# An antibody Fv against a BON domain-containing protein

Target, a BON domain-containing protein from Burkholderiaceae: MAGAHAQMAGSDAEPTTAVSGTADKKALKAANRKFQKTVMRSLSQTRGLDASNILVVARGAVVTLAGSVPKAEQVELAVSTARAVSGVSEVRNDLTIRPEGL

Starting Fv: VH: QVQLQQSGPRLVRPSQTLSLTCAISGDSITRIGAEWSWIRQSPSRGLEWLGRTNYHSRWQNDYAVSVKSRITVNPDTSRNQFTLQLNSVTPEDTALYYCARLLKPTSSSNTNAQFYWGQGTLVTVSS VL: QSALTQPASVSGSPGQSITISCTGTSSNIGFGFPVNWYQQHPDKAPKVLLYEGSKRASGVSSRFSGSKSGNTASLTISGLQAEDQADYHCSSSTIGGTTVFGGGTKLTVL

The predicted pose of the binder on its target:
């Protein structure tokens, strides 16, 4: 099961035959990556937001923003942008502020 | 009291562009949390979401895969309205077209999500 | 992208409870996106009944309730009344940022 444990972001997975369980986890992991791209696309299109150092992590409809932005006002802009994405139920803010040139 | 008033032609010929307008009163098209959508309905396909536009520092659009190559949704902030353009129509595009707004509640408000629908416009695509 | 599957029709007698299903995939309902439910009477625009899976819109009777398990959401109407005769639709977000609807269910009250 080790290879099939390309587990969600390195998390555990339980094997046996829940063969559907392995296929479901793989499909769910692929779905999470696609939704993260959807959220990142919205952040990247937002004027006044430097999204180049933002990491988006999705667990279903709950989205976590990690990494950094250069200015404090961009934190609120990033959170509100992610929250506006269709289907997002909650945004968790783990952003830090890292001024440009540092 | 948000109201969505639709306008546009009821007959469009095949290969032409279908254009519909949704005028908004009682709120701004740039309202944070608002999604402005076009949805159509036909007996054979039921309700079909076509696309949306929403404002978050700039306009962002999403389109249904089935029409993505032919659709544009255009906001017009000066007239507080948004339009549907659907190019290269065929008789299969004959439907009742609705515009709609979904407004998500804010975290500081006890307001429920709000949904408003236009009155509907029956568009026939025929020679 | 993926259409949501609803039964074409359901029926019930006044006072009964009925349930309408809406089944999707891991790209929409199964991903965890909440389902909206709409009621549509003949010749009228749809109106929202439930949003975010189970929250009732303003003015909607508590006889309408929603639930979800896996890829399937359910609308339950208890204490069925004649005015409940209508078409019922479901919708969900998708992982691609789009919205999809079910095919609709005609409810007949006998």
């Amino acid at each position: 099961m080790a290879g099939a444990h390309a587990q969600m972001a390195g998390s555990d997975a339980e094997p046996t035959t829940a063969v559907s369980g392995t296929a479901d986890k793989k499909a769910l992991k692929a779905a999470n990556r696609k939704f993260q791209k959807t959220v990142m696309r919205s952040l990247s299109q937002t004027r006044g937001l430097d999204a180049s150092n933002i990491l988006v992590v999705a667990r279903g409809a709950v989205v976590t923003l990690a990494g950094s932005v250069p200015k404090a006002e961009q934190v609120e802009l990033a959170v509100s942008t992610a929250r506006a994405v269709s289907g997002v139920s909650e945004v968790r803010n783990d952003l830090t502020i890292r001024p440009e040139g540092l | 009291q948000v109201q969505l008033q639709q306008s546009g032609p009821r007959l469009v010929r095949p290969s032409q562009t279908l254009s519909l307008t949704c005028a908004i009163s009682g709120d701004s098209i740039t309202r944070i949390g608002a999604e402005w959508s076009w949805i159509r309905q036909s007996p054979s396909r039921g309700l079909e979401w076509l696309g949306r536009t929403n404002y978050h520092s700039r306009w962002q659009n999403d389109y249904a895969v089935s029409v993505k190559s032919r659709i544009t949704v255009n906001p017009d902030t000066s007239r507080n309205q948004f339009t549907l353009q659907l190019n290269s129509v065929t008789p299969e595009d004959t439907a009742l077209y609705y515009c709609a707004r979904l407004l998500k509640p804010t975290s500081s408000s006890n307001t429920n999500a709000q949904f408003y629908w236009g009155q509907g416009t029956l568009v026939t695509v025929s020679s | 992208q993926s259409a949501l599957t609803q039964p074409a029709s359901v029926s019930g007698s006044p006072g009964q409870s009925i349930t309408i299903s809406c089944t999707g995939t891991s790209s929409n309902i199964g991903f965890g996106f909440p389902v909206n439910w709409y009621q549509q009477h003949p010749d009228k625009a749809p109106k929202v009944l439930l949003y975010e899976g189970s929250k009732r819109a303003s003015g909607v009777s508590s006889r309408f309730s929603g639930s979800k398990s896996g890829n399937t959401a359910s609308l339950t109407i208890s204490g069925l009344q004649a005015e409940d005769q209508a078409d019922y639709h479901c919708s969900s977000s998708t992982i691609g940022g789009t919205t999809v609807f079910g095919g609709g269910t005609k409810l007949t009250v006998l």

Numbering runs sequentially along each chain. Binder residues carry VH or VL, and all others belong to the target.

In the starting design, VL covers the helical stretch from A31 to T38 and the loops at G60–A61 and S86–G87. VH meets R41 to R47 and S80 to V85, mainly through CDR-H2. All structures and outcomes here are computed predictions, not measurements. Each design is built on the best so far, the current lead, and compared with it.

## The VL loops around F35 and G87

The first design combines VH S57N and VL F33Q. The serine hydrogen-bonds to the R47 backbone, and the phenylalanine rests against F35, A61 and G87. Carrying both changes, the binder is predicted to bind less well than the starting Fv. The asparagine keeps the backbone bond, while the glutamine bonds to the G87 backbone but leaves A61, and the pose shifts. Lost aromatic packing is a plausible cause, though neither change is isolated.

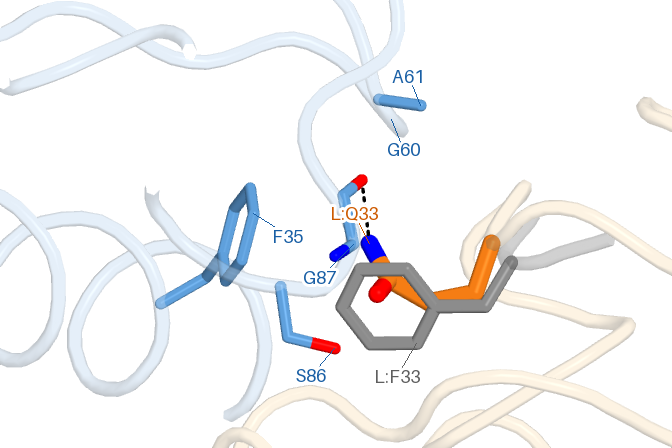
VL F33Q near F35, A61 and G87, with the old side chain gray, the new one orange and target residues blue. Dashes in these pictures mark polar contacts in a single prediction; a bond that most other predictions lack is treated as absent in the text.

VL F31Y adds a hydroxyl to a ring lying against A31, N32, F35 and G60. For predicted binding, the change is beneficial. The tyrosine keeps those contacts and hydrogen-bonds to N32 and the G60 backbone, apparently satisfying polar groups at the edge of a nonpolar patch. This design becomes the current lead.

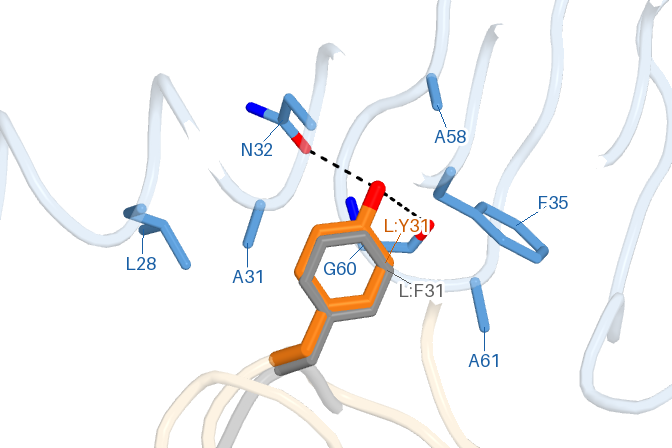
VL F31Y among A31, N32, F35 and G60.

VL S93Y replaces a serine that hydrogen-bonds to S86 and the G87 backbone. In this variant, modelled binding is far weaker than in the current lead. The tyrosine touches both residues but bonds to neither, and a new bond from VH E35 to S86 does not compensate. This loop probably needs a hydroxyl held close to the binder's backbone.

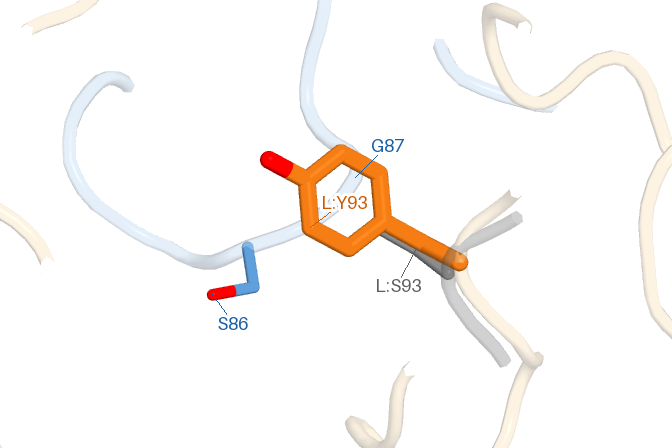
VL S93Y beside S86 and G87.

Next is VL I95F, where the isoleucine nestles against A31, K34 and F35 and bonds to T38 through its backbone. Predicted affinity falls sharply. The phenylalanine retains only A31 and F35, and the bonds from VH Q60 to S42 and VL S93 to G87 disappear. The larger ring seems to fit the helix poorly and unsettle its neighbours.

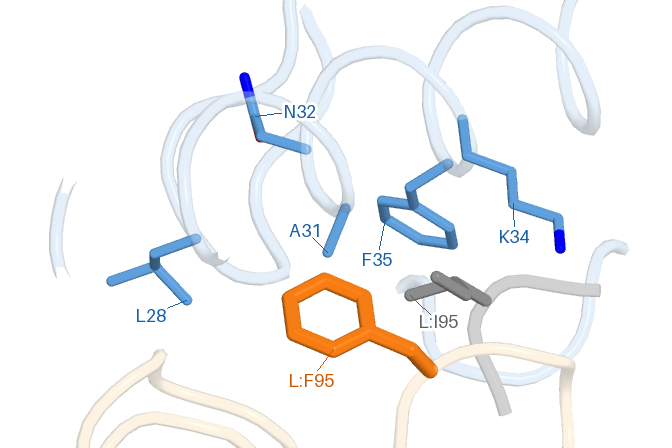
VL I95F near A31, K34 and F35.

VH K104V and VL F33T replace a lysine bonded to the R83 backbone and the ring against F35, A61 and G87. With this pair, the binder is expected to bind much less well. The valine only grazes R83, and the threonine reaches G87 alone. Both side chains look too short, and valine's cannot hydrogen-bond, so either change may be responsible.

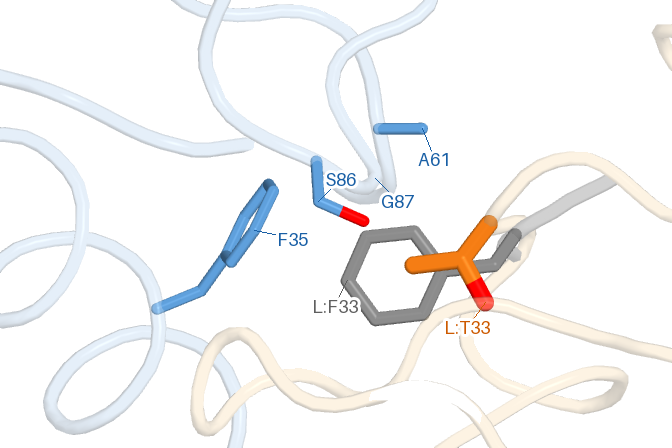
VL F33T near F35, A61 and G87.

VL Y31H and VL S93G alter the tyrosine bonded to N32 and G60 and the serine bonded to S86 and G87. For computed binding, the combination is strongly detrimental. No reliable pose emerges, so new contacts cannot be read. Removing the hydroxyls that anchor both VL loops is a possible explanation.

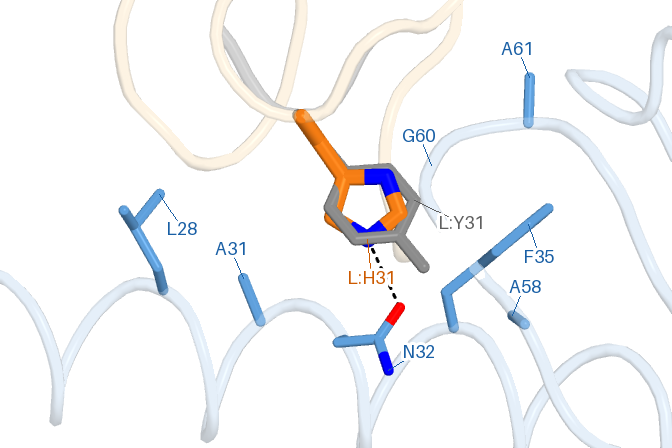
VL Y31H with N32, F35 and G60.

VL S93R and VL I95W exchange the serine at S86–G87 and the isoleucine at A31, K34 and F35. In this variant, predicted binding is much weaker. The Fv's placement is uncertain, but crowding would fit the earlier results with larger residues at each position.

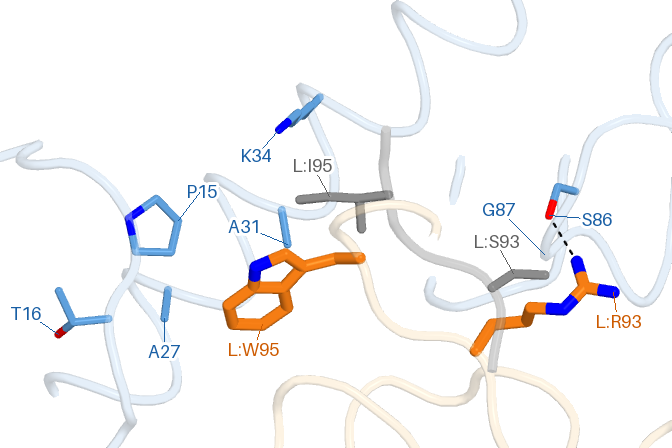
VL S93R and VL I95W with A31, K34, S86 and G87.

VL G30E, at a glycine skimming L28, comes with VL F33D, at the ring covering F35, A61 and G87. Expected affinity drops steeply. The model settles on no dependable arrangement. A carboxylate is probably costly to bury beside F35, although the glutamate may also contribute.

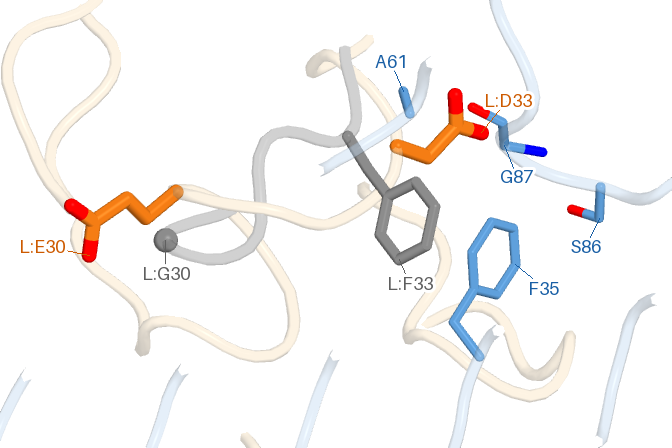
VL G30E and VL F33D laid onto the earlier design's pose, with F35, A61 and G87.

## CDR-H2 at S42, CDR-L1 along the helix

VH Q60F replaces a glutamine hydrogen-bonded to S42. Carrying it, the binder is about level with the current lead in predicted binding. The ring leans on S42, so packing may substitute for the lost bond. The change is not kept.

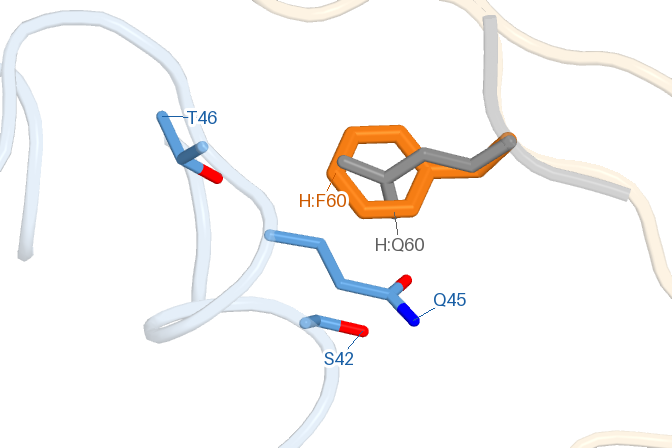
VH Q60F near S42, Q45 and T46.

VH N54R, at a position without steady target contact, accompanies VL Y31F, which removes the hydroxyl bonded to N32 and G60. For modelled binding, the pair is roughly neutral. The phenylalanine keeps its packing without those bonds, and the arginine brushes S42, A84 and V85. Since the hydroxyl helps on its own, the arginine may be offsetting its loss. The current lead stands.

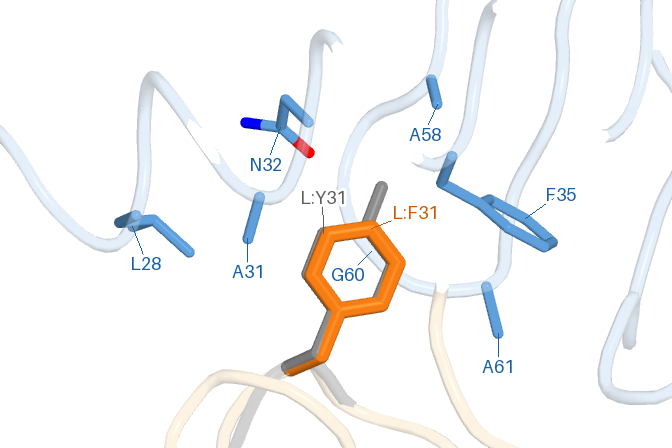
VL Y31F among A31, N32, F35 and G60.

VH N54R is next paired with VL S26Y. The asparagine has no stable partner on the target, and the serine only just reaches A27 and A31. In this variant, predicted binding is stronger. The arginine hydrogen-bonds to S42 and the tyrosine lies against A27, suggesting that longer side chains bridge gaps here, though their shares are unresolved. Both join VL F31Y in the current lead.

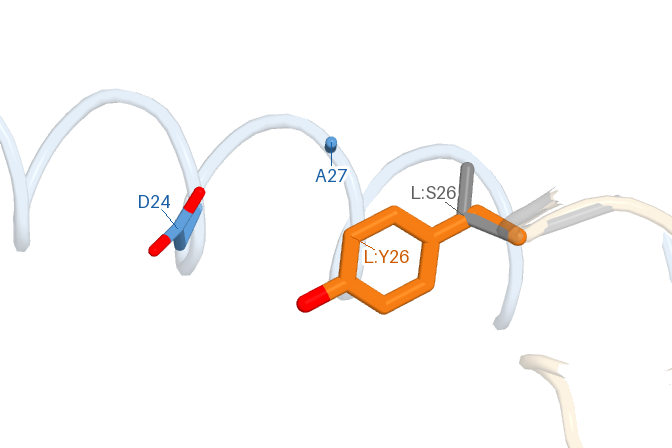
VL S26Y beside D24 and A27.

## The CDR3 loops

VH A113G trims an alanine with no lasting target contact. Computed affinity is about maintained. The glycine also stays clear of the target, which probably explains the indifference. Elsewhere, the VL G96 backbone gains a bond to R41 and VL S93 loses its packing against S86. The change is not adopted.

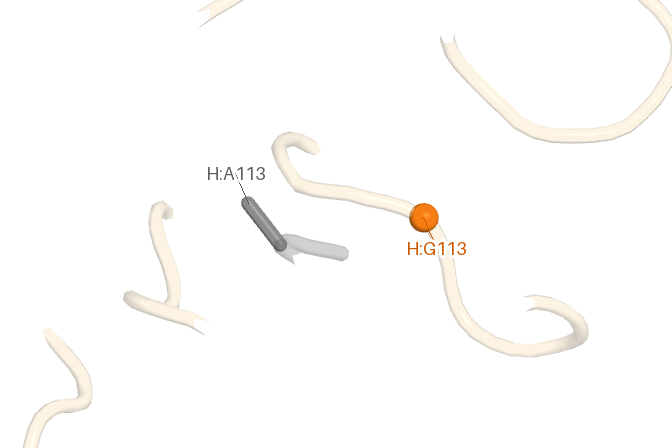
VH A113G, with the old binder laid onto the new pose and no target residue close enough to draw.

VL G96N and VL G97P replace glycines that between them lightly contact K34, T38, R41 and S86. With these changes, the binder is predicted to bind less well. The asparagine bonds to K34 and the proline meets T38, but the pose moves, breaking bonds from VH Q60 to S42 and T46 and from VL S93 to S86. The glycines may allow a loop shape that seats both chains.

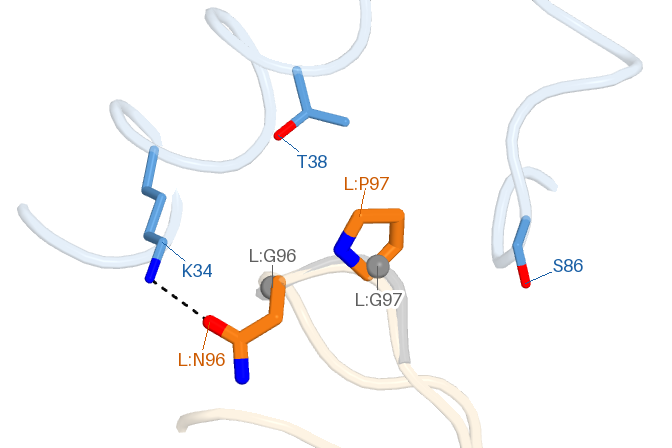
VL G96N and VL G97P near K34, T38 and S86, with the old binder laid onto the new pose.

## CDR-H2 at T81 and the CDR-L1 aromatics

VH H56Q and VH R58P change a histidine bonded to S80 and T81 and an arginine close to the similarly charged R47. For predicted binding, the pair is beneficial. The glutamine still bonds to S80 and T81, while the proline makes no steady contact. VH S57 gains a backbone-to-backbone bond with R47, and VH Q60 engages S42 more fully. Relieved repulsion and a stiffer loop are plausible reasons, but neither change is tested alone. Both enter the current lead.

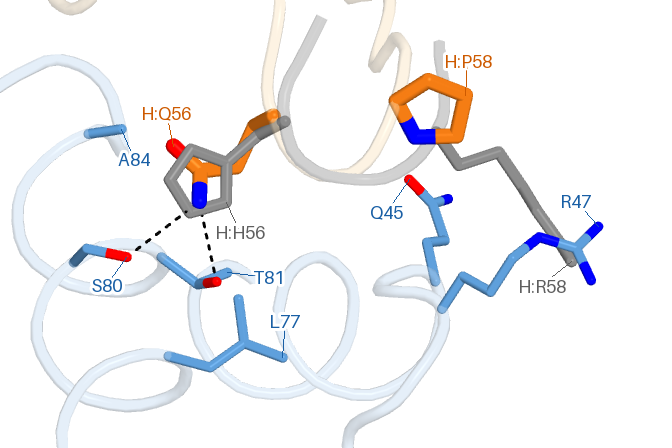
VH H56Q and VH R58P near R47, S80 and T81.

VL Y26F takes the hydroxyl off the ring against A27. In this variant, modelled binding is about as strong as in the current lead. The phenylalanine contacts D24 and A27, suggesting that the hydroxyl is dispensable. The current lead keeps tyrosine.

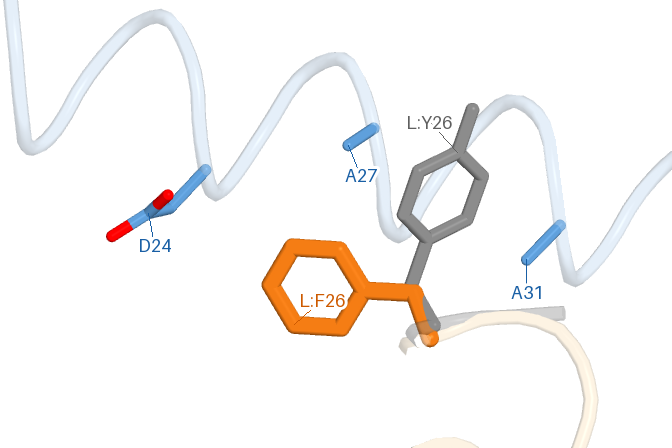
VL Y26F near D24, A27 and A31.

VH Q56Y and VL Y31F replace the glutamine bonded to S80 and T81 and the tyrosine bonded to N32 and G60. Predicted affinity worsens, and neither is kept. All those bonds go: VH Y56 simply rests on T81 and A84, and VL F31 also loses contact with L28. Packing alone appears to serve these polar partners less well, though the changes' shares are unknown.

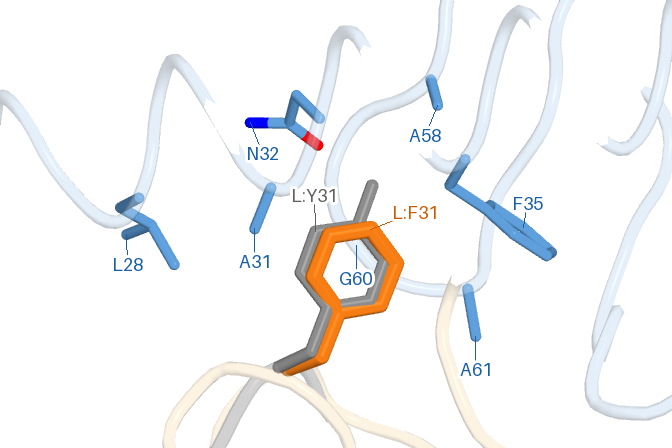
VL Y31F with L28, N32, F35 and G60.

## The whole interface

The best design carries VH N54R, VH H56Q, VH R58P, VL S26Y and VL F31Y. Its interface is confidently modelled, and its predicted binding is far better than the starting Fv's.

Final Fv: VH: QVQLQQSGPRLVRPSQTLSLTCAISGDSITRIGAEWSWIRQSPSRGLEWLGRTRYQSPWQNDYAVSVKSRITVNPDTSRNQFTLQLNSVTPEDTALYYCARLLKPTSSSNTNAQFYWGQGTLVTVSS VL: QSALTQPASVSGSPGQSITISCTGTYSNIGYGFPVNWYQQHPDKAPKVLLYEGSKRASGVSSRFSGSKSGNTASLTISGLQAEDQADYHCSSSTIGGTTVFGGGTKLTVL

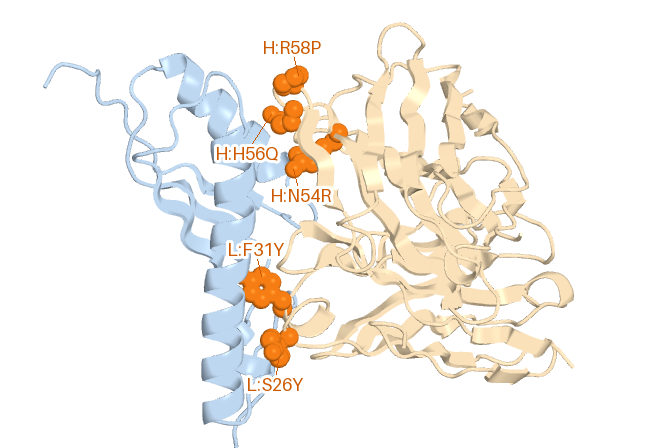
The final complex, with the target pale blue, the binder pale orange and side chains that differ from the start as orange spheres.

The predictions favor a nonpolar cluster around F35: tyrosine at VL 31, its hydroxyl reaching N32 and G60, phenylalanine at VL 33 and isoleucine at VL 95. A small serine at VL 93 suits S86–G87, and either tyrosine or phenylalanine at VL 26 covers A27.

In CDR-H2 they favor mostly polar side chains, with VH R52 bonding to S86, VH Q56 to S80 and T81, and VH Q60 to S42 and T46, although phenylalanine is tolerated at VH 60. Paired changes support a long arginine at VH 54, which ends up against A84, and an uncharged residue at VH 58 near R47.

The predictions argue most clearly against bulk at VL 93 or VL 95. On evidence from paired changes, they also disfavor polar or charged replacements for VL F33 and replacing both glycines at VL 96 and VL 97.